# Minibinder mutations at the surface of HisH

The target was bacterial HisH, the subunit of imidazole glycerol phosphate synthase that releases ammonia from glutamine for histidine biosynthesis. The site ran from a loop, across strands bearing methionine and aromatic side chains, to a largely basic patch of helices and loops.

Target sequence: MITIIDYGIGNLHSIERAFQYVASGVIRTDAPEAIDQADRLVLPGVGAFGACIQEVRKRGLEQPILDAIARKVPFLGVCVGMQMLFESSSEKGRHVGLGLLSGHVEALKPQDPTLKIPHMGWNVVSPVQPSPLLHDLPDGACCYFAHSFYASKTDPNDVIASTEYGATLPVVVGRDNVYGVQFHPEKSHKVGLQILSNFAQLV

Starting minibinder, 83 residues: HSRREELLAMLEELDRAFARRARQHDAYVDGLWKEKPKNPGSEAAYEEFYRKAMQALASLSAFVEDQLDQMEAIKNDFEALDQ

Here is the predicted structure of the unmutated complex.
């Protein structure tokens, strides 16, 4: 059972549909009590970090999420949902994240002027360390990216996979039961579906 | 026998269709980047670029969801053969 947290931002249809394809059950909820009972949690996010984290907090969802993570419920943050796992962001001001992983979210500023912002398109997901999340991914697997901000100053032990875009960027992160992906697995076809399936089958 | 091979061929065609669509999407987005204003003289120009980029992303998402629907139908047909 996959529980997708709906805090009112973004169109969740694509991620919901992708999980319906790889898992036996999917619900989408804005209710704290459904988070309390969840088997596996997914925190999606698009747009601005500050808007997302503010909406999560306004709806009273932050503490249920933290409590579920403390109970070792598998957790996946997607795109801005991954970014919210970190301590802070400088996107449009200064915002405090969930603080589950060491790091800071800041604007992509590649020194190569031919690299465009946002980072938008397919790029390689390069494993840095073993993880069940990467099971059965082919060599040179690509996922779809659409972001202008990234996690910097991360703990290297938390980085599962990286990509190259003017610098080495962490794009799959995790510690214990908490995972995050910077890309959009729901738009990444078979590679993305494999990653979502691997998350759905975590023991 | 022949139906199973037909279903596998349909899955392979879906893979090829996705690869073509992904290349088309990349080419379109690359074209948008060439039009992006380098000097922020107009908020309307930046909003137009952003709007086109978001429309392209929505179109890709719809294509991927349609691919998923077709893949699921093929999976169900495989299960019917295995009865």
């Amino acid at each position: 059972m996959i529980t997708i947290i709906d805090y009112g931002i973004g169109n969740l249809h694509s991620i919901e549909r992708a999980f319906q394809y790889v898992a036996s059950g999917v619900i989408r909820t804005d209710a704290p009590e459904a988070i309390d009972q969840a088997d596996r949690l997914v925190l999606p996010g698009v747009g601005a970090f500050g808007a997302c984290i503010q909406e999560v907090r306004k709806r009273g969802l932050e503490q249920p999420i933290l409590d579920a993570i403390a109970r070792k419920v598998p957790f996946l943050g997607v795109c801005v949902g991954m970014q919210m796992l970190f301590e802070s962001s400088s996107e449009k001001g200064r915002h405090v994240g969930l603080g589950l992983l060491s790091g800071h979210v800041e604007a992509l500023k590649p020194q190569d002027p031919t690299l465009k912002i946002p980072h938008m398109g397919w790029n390689v997901v390069s494993p840095v360390q073993p993880s069940p999340l990467l099971h059965d991914l082919p060599d040179g697997a690509c996922c779809y990216f659409a972001h202008s901000f990234y996690a910097s100053k991360t703990d290297p032990n938390d980085v599962i996979a990286s990509t190259e875009y003017g610098a080495t960027l962490p794009v799959v992160v995790g510690r214990d039961n908490v995972y995050g992906v910077q890309f959009h697995p729901e738009k990444s076809h078979k590679v993305g579906l494999q990653i979502l399936s691997n998350f759905a089958q975590l023991v | 026998h022949s139906r199973r091979e037909e279903l596998l061929a349909m899955l392979e065609e879906l893979d090829r269709a996705f690869a073509r669509r992904a290349r088309q999407h990349d080419a379109y987005v690359d074209g948008l980047w060439k039009e992006k204003p380098k000097n922020p003289g107009s908020e309307a120009a930046y909003e137009e670029f952003y709007r086109k980029a978001m429309q392209a992303l929505a179109s890709l998402s719809a294509f991927v969801e349609d691919q998923l629907d077709q893949m699921e139908a093929i999976k169900n047909d495989f299960e019917a053969l295995d009865q």

At the start, binder helix 1 lay along target W122, Y144 and M120 and reached the loop around target K116. Helix 2 shared the central surface and continued past target K187 to R17 and Y21. All structures and binding effects described here were computed, not measured. Each mutant was made from the best binder so far, called the reference, and compared with it.

1. D26V+W33Q+L60F was predicted to bind better than the start and became the reference. On helix 1, valine packed against target W122, which the aspartate had only grazed. On helix 2, phenylalanine kept the leucine's contact with target Y144 and also reached W122. Glutamine at 33 stayed against target K116 but exchanged packing on I117 and P118 for a hydrogen bond to the P118 backbone. Nonpolar cover for the target tryptophan may have helped, although the three effects were not separated.

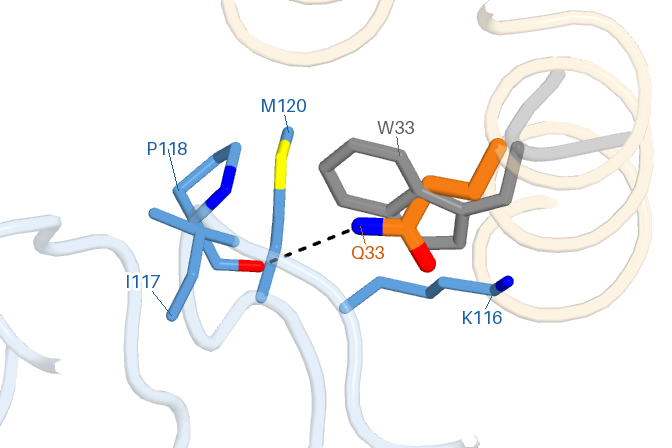
W33Q near target K116, I117, P118 and M120, with the old side chain gray, the new one orange and target residues blue. In every panel, a dashed line is a polar contact in that particular model; the text follows the consensus of the predictions, so the two can differ.

2. Q33W was computed to be favorable and was carried forward. The restored tryptophan gave up the glutamine's bond to target P118, hydrogen-bonded to the backbone of target P113 and T114, and lay against T114, L115 and K116. Nearby, binder D30 gained a salt bridge to target K116, and binder Y46 a hydrogen bond to the target I117 backbone. A broad ring with a hydrogen-bond donor apparently suited this loop, suggesting that the first mutant had advanced despite its glutamine.

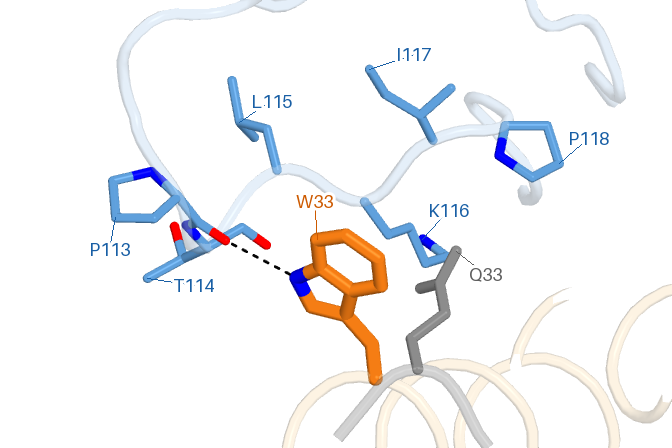
Q33W beside the target loop from P113 to P118.

3. D30L+F49I+D69Y came out far behind in the prediction, with no reliable binding pose. In the reference, binder D30 and F49 met target K116, while binder D69 paired with target R17 and hydrogen-bonded to H13. Removing acidic partners for basic residues at opposite ends of the site was a plausible cause.

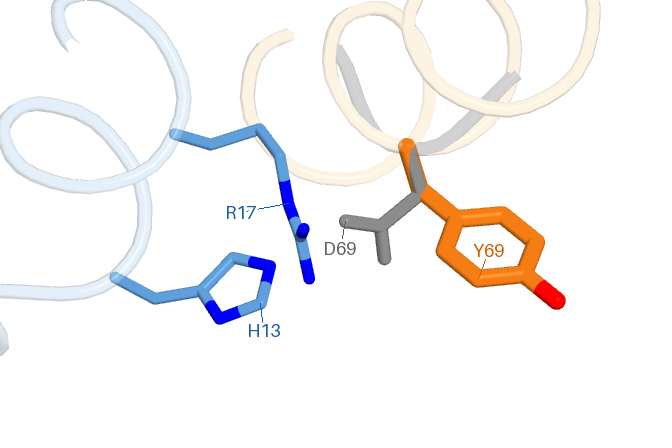
D69Y laid onto the reference pose, near target H13 and R17.

4. F18I+A22I+D69E+E72D was predicted to bind much worse. Isoleucine at 18 still touched target H189 but lost W122, whereas position 22 kept its W122 contact. Glutamate at 69 rested against target R17 without the aspartate's salt bridge or its bond to target H13, and the shorter acid at 72 fell away from R17. Charge and nonpolar character were conserved, so side-chain length and shape probably mattered.

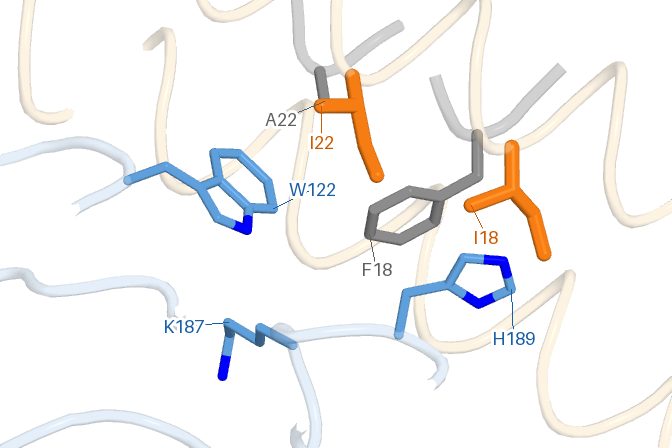
F18I+A22I with target W122, K187 and H189.

5. H25Q+A53Y+M71H was computed to be strongly unfavorable, and the binder could not be placed with confidence. Binder H25 had hydrogen-bonded to target Y144, the small A53 had sat against target M120, and M71 had contacted target Y21 and H189. Tyrosine may have crowded the space at 53, though either accompanying mutation could also have disturbed the fit.

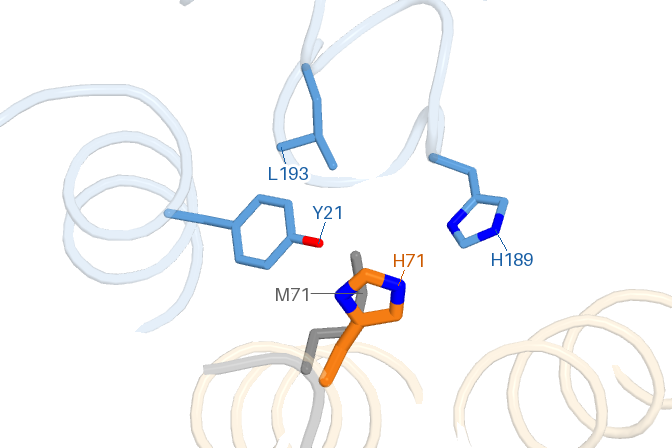
M71H superimposed on the reference pose, with target Y21, H189 and L193.

6. G31A+L57H+S61D came out about level in the prediction and was not kept. Histidine at 57 retained the leucine's packing on target M120 and Y144, adding a hydrogen bond to Y144 and contact with K187. At 61, the serine's hydrogen bond to target K187 became a salt bridge, joined by a bond to target S14. Binder position 31 stayed off the interface. The new polar contacts may only have repaid the cost of shedding water.

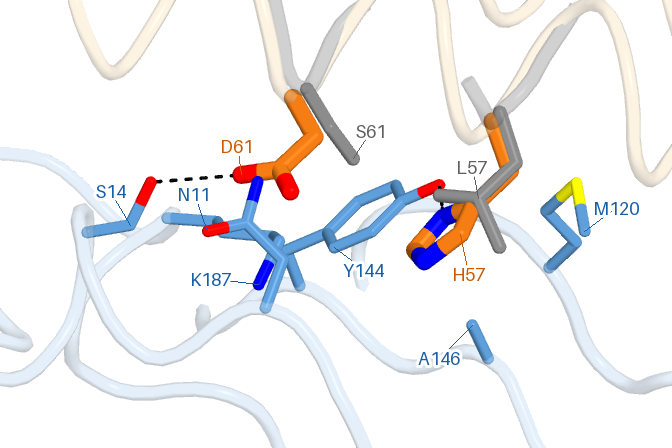
L57H+S61D among target S14, M120, Y144 and K187.

7. V26E+K34A+L57H+F60L was predicted to bind about as well as the reference, which stayed in place. Glutamate at 26 lay against target G121 and W122 and bonded to the W122 backbone, while histidine at 57 again bonded to target Y144. Leucine at 60 reached target W122 and Y144 just as phenylalanine had, suggesting that a ring was optional there. Neither residue at 34 made lasting contact with the target.

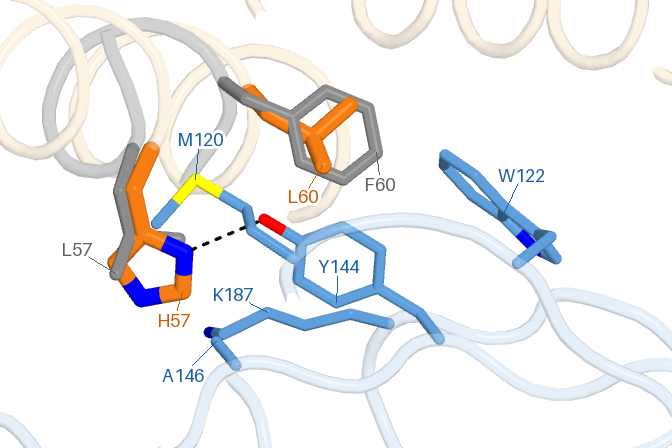
L57H+F60L with target M120, W122, Y144 and K187.

8. E65Q+D69P+E72D+K75M fell far behind in the prediction and gave no dependable complex. These helix 2 positions had engaged target N11, H13, R17, Q20 and Y21, largely through polar groups. Proline at 69 removed the acid paired with target R17 and probably strained the helix. Methionine at 75 could not reproduce the lysine's hydrogen bonds to the backbone of target Q20 and Y21.

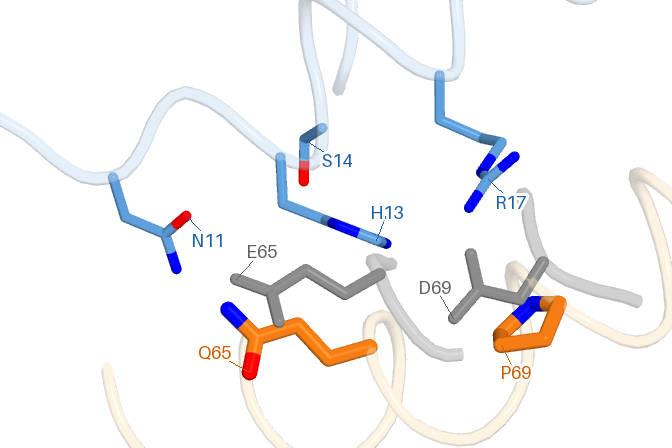
E65Q+D69P placed on the reference pose, near target N11, H13, S14 and R17.

9. F18S+V29I+F60V+E72I was computed to be highly unfavorable. Serine at 18 lost target W122, valine at 60 no longer held target W122 or Y144, and isoleucine at 29 left target K116 and only brushed M120. Isoleucine at 72 extended its packing from target R17 to Q20 and Y21. Any benefit at that edge was presumably outweighed by thinner cover over the aromatic center.

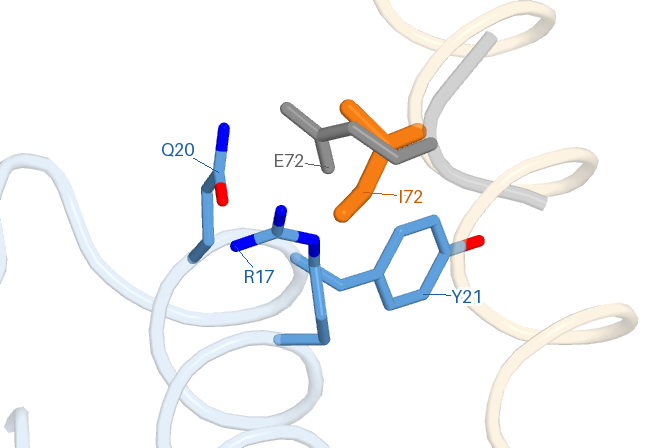
E72I beside target R17, Q20 and Y21.

10. D15P+F18S+D30N was predicted to bind far worse, and no convincing pose emerged. Binder D15 had bonded to target H189 and paired with K190, binder F18 had covered target W122 and H189, and binder D30 had paired with target K116. Losing these charges and the ring, with a proline added inside helix 1, offered several possible explanations.

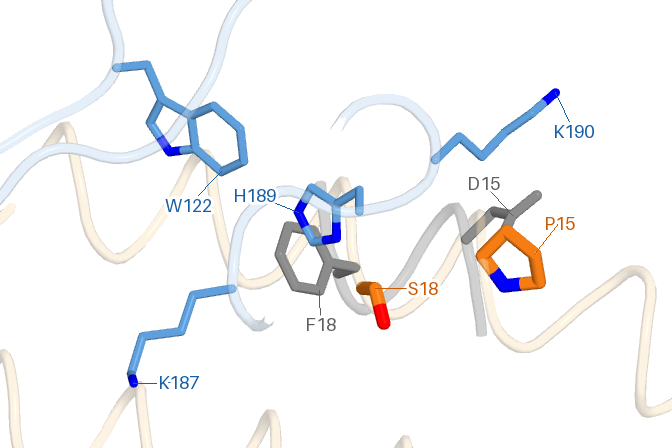
D15P+F18S with target W122, K187, H189 and K190.

11. A22G+W33A+S61K+L68V came out far behind in the prediction, leaving the binder's placement uncertain. Three side chains shrank: 22 had faced target W122, 33 the target P113–K116 loop, and 68 target S14, R17 and A18. Lysine at 61 also put a positive charge where serine had bonded to target K187. Lost packing and charge repulsion could each have contributed.

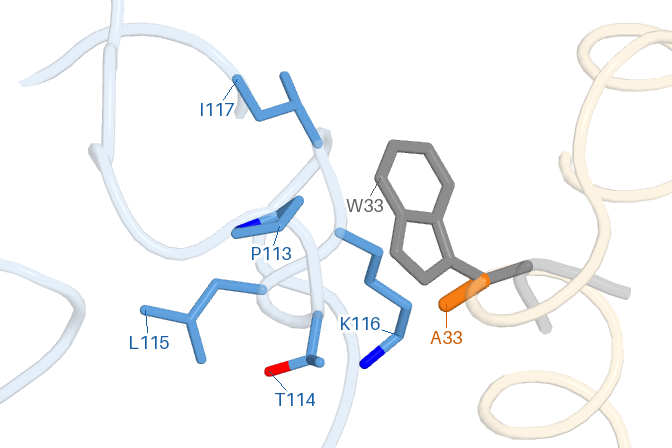
W33A overlaid on the reference pose, beside target P113 through I117.

12. V29E+F49W+A53I+E65K was computed to be very unfavorable, with no trustworthy pose to inspect. Binder V29 and A53 had given target M120 compact nonpolar neighbors, and binder F49 had leaned on target K116. Added charge and bulk may have fitted poorly there. Lysine at 65 also reversed the charge of a residue that had bonded to target N11 near the basic patch.

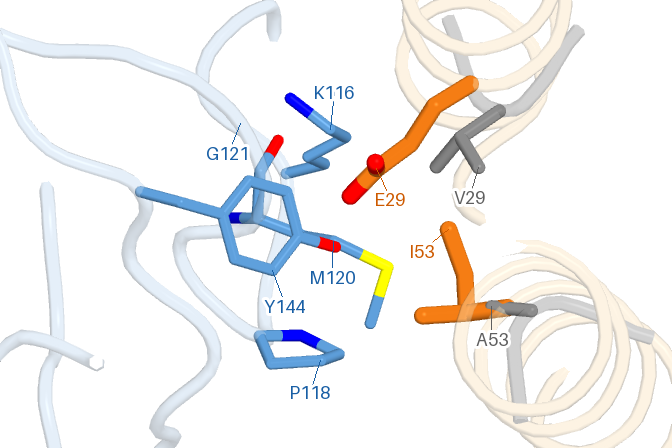
V29E+A53I set onto the reference pose, near target K116, P118, M120 and Y144.

13. D30Q+F49W+M54W+L57V was predicted to bind worse. Tryptophan at 54 packed on target P118, M120 and A146, where methionine had made little contact. However, glutamine at 30 lost the salt bridge to target K116, tryptophan at 49 left that lysine, and valine at 57 lost target Y144. Binder W33 also lost its bonds to the target backbone, so a looser hold on the loop may have outweighed the new packing.

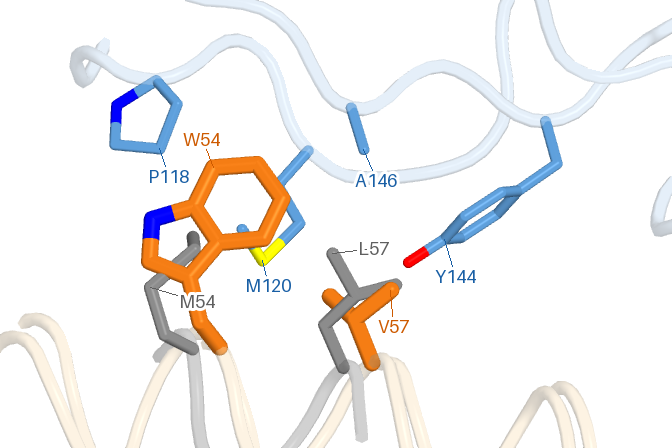
M54W+L57V with target P118, M120, Y144 and A146.

14. V26D was computed to be roughly neutral, and valine was retained. The original aspartate only skimmed target G121, W122 and Y144, whereas valine had packed on W122. This single mutation suggested that nonpolar contact from binder position 26 contributed little on its own, consistent with the glutamate tolerated in mutant 7.

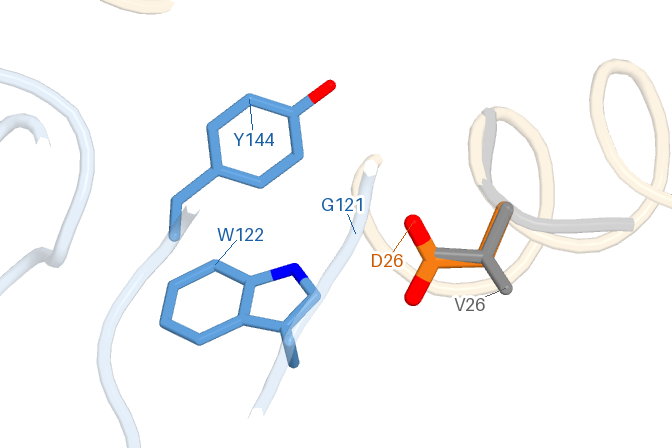
V26D near target G121, W122 and Y144.

15. Y46L+L57V+F60V+E65R was predicted to bind much worse and had no well-defined pose. Leucine could not supply the hydrogen bond from binder Y46 to the target I117 backbone. Valines at 57 and 60 offered less reach toward target Y144 and generally suit helices less well. Arginine at 65 brought positive charge toward an already basic surface. Any of these could have played a part.

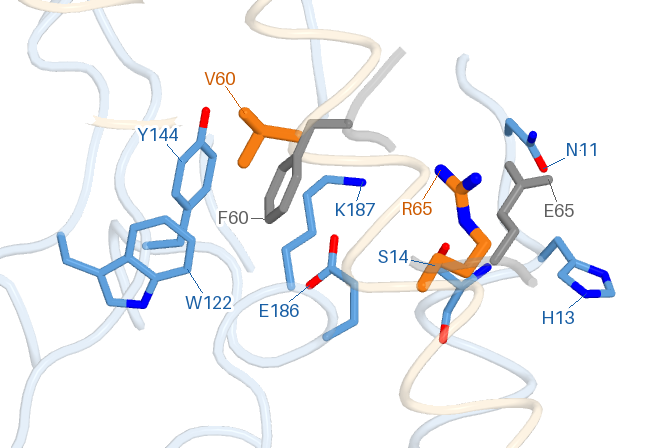
F60V+E65R laid onto the reference pose, with target N11, H13, W122, Y144 and K187.

16. H25M came out behind in the prediction. Methionine still packed against target Y144 but lacked the histidine's hydrogen bond to it, and binder A53 lost contact with target M120. As the only mutation, it showed a predicted preference for histidine here, probably because the ring could both pack against the tyrosine and partner its hydroxyl.

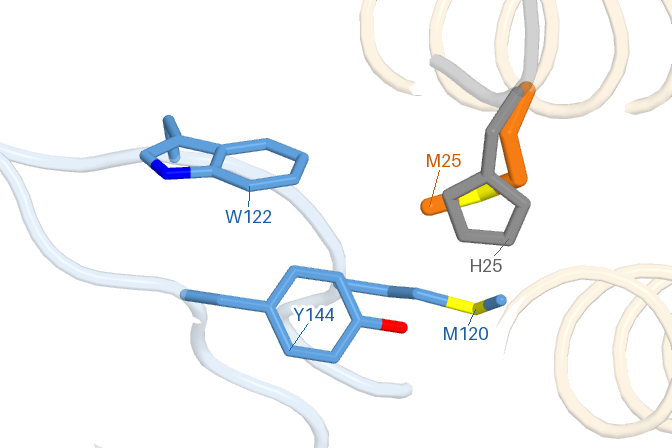
H25M beside target M120, W122 and Y144.

17. A22F+H25Y+W33E+E72M was computed to be unfavorable, and the binder shifted on the target. Phenylalanine at 22 touched target C142 as well as W122, while tyrosine at 25 left target Y144 for W122. Glutamate at 33 kept none of the tryptophan's loop contacts, and methionine at 72 moved from target R17 to Q20 and Y21. Larger central rings and a released loop may together have displaced the binder.

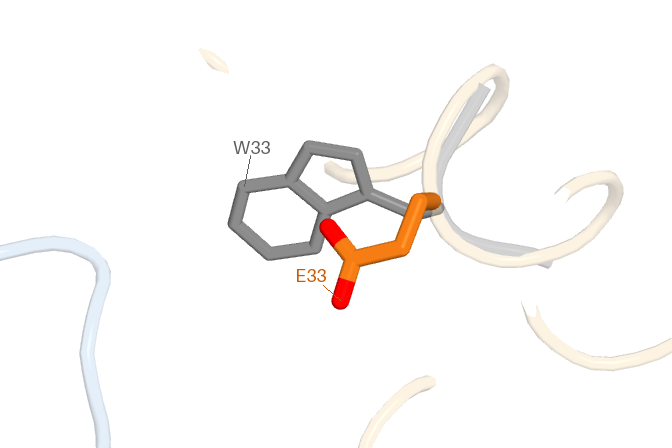
W33E with the reference binder laid onto the new pose and no target residue close enough to draw.

18. P37L+L57H+F60L+E72V was predicted to bind better and became the reference. Histidine at 57 added its bond to target Y144 and contact with K187, while leucine at 60 preserved the packing on target W122 and Y144. Valine at 72 touched target Q20 and Y21 in addition to R17, and binder K75 gained a bond to the target A23 backbone. Leucine at 37 only grazed target P113 and T114. Since L57H+F60L had appeared in a level mutant, the broader packing at 72 was a plausible contributor, but it was never isolated.

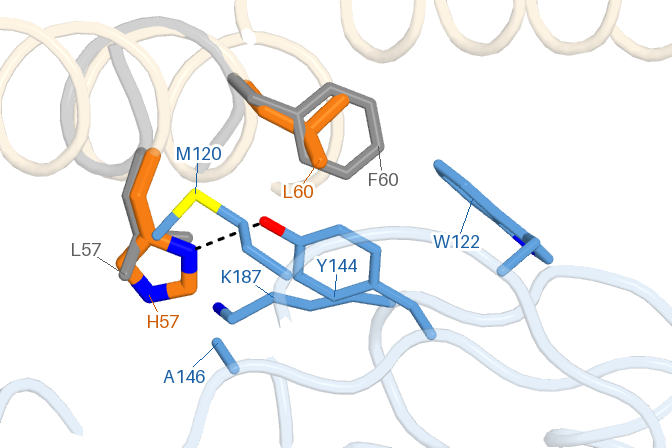
L57H+F60L among target M120, W122, Y144, A146 and K187.

Mutant 18 was the best design overall, with a confidently modelled interface and far better predicted binding than the start. Its net mutations were D26V+P37L+L57H+E72V, since positions 33 and 60 had returned to their original residues.

Final sequence: HSRREELLAMLEELDRAFARRARQHVAYVDGLWKEKLKNPGSEAAYEEFYRKAMQAHASLSAFVEDQLDQMVAIKNDFEALDQ

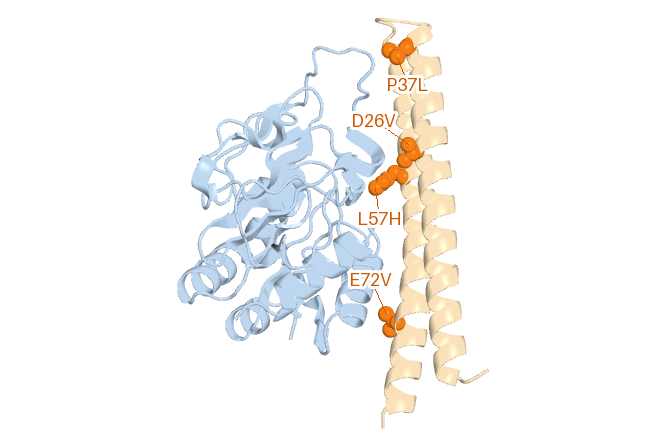
The final complex, with the target pale blue, the binder pale orange and side chains that differ from the start as orange spheres.

At the target loop, the predictions favored tryptophan at binder position 33, supported by an acid at 30 for target K116 and tyrosine at 46 for the target I117 backbone. At the center, they favored histidine at 25 to hydrogen-bond with target Y144. The preferences at 25 and 33 rested on single mutations, while the others were inferred from combinations. Target W122 was best covered by phenylalanine at 18, alanine at 22 and leucine or phenylalanine at 60, and target M120 by compact nonpolar residues at 29 and 53. Binder position 57 accepted leucine or histidine, and 26 accepted valine or an acid.

At the basic patch, the predictions favored aspartates at binder positions 15 and 69 for target K190 and R17, and glutamate at 65 for target N11. Nonpolar residues at 68, 71 and 72, with lysine at 75, suited the target helix bearing Y21. The features to avoid, judging from mutants that fell behind, were proline within the contacting helical stretches, positive charge at 61 or 65, bulk at 53, loss of the rings at 18 or 33, and side chains as short as valine at 57 or 60.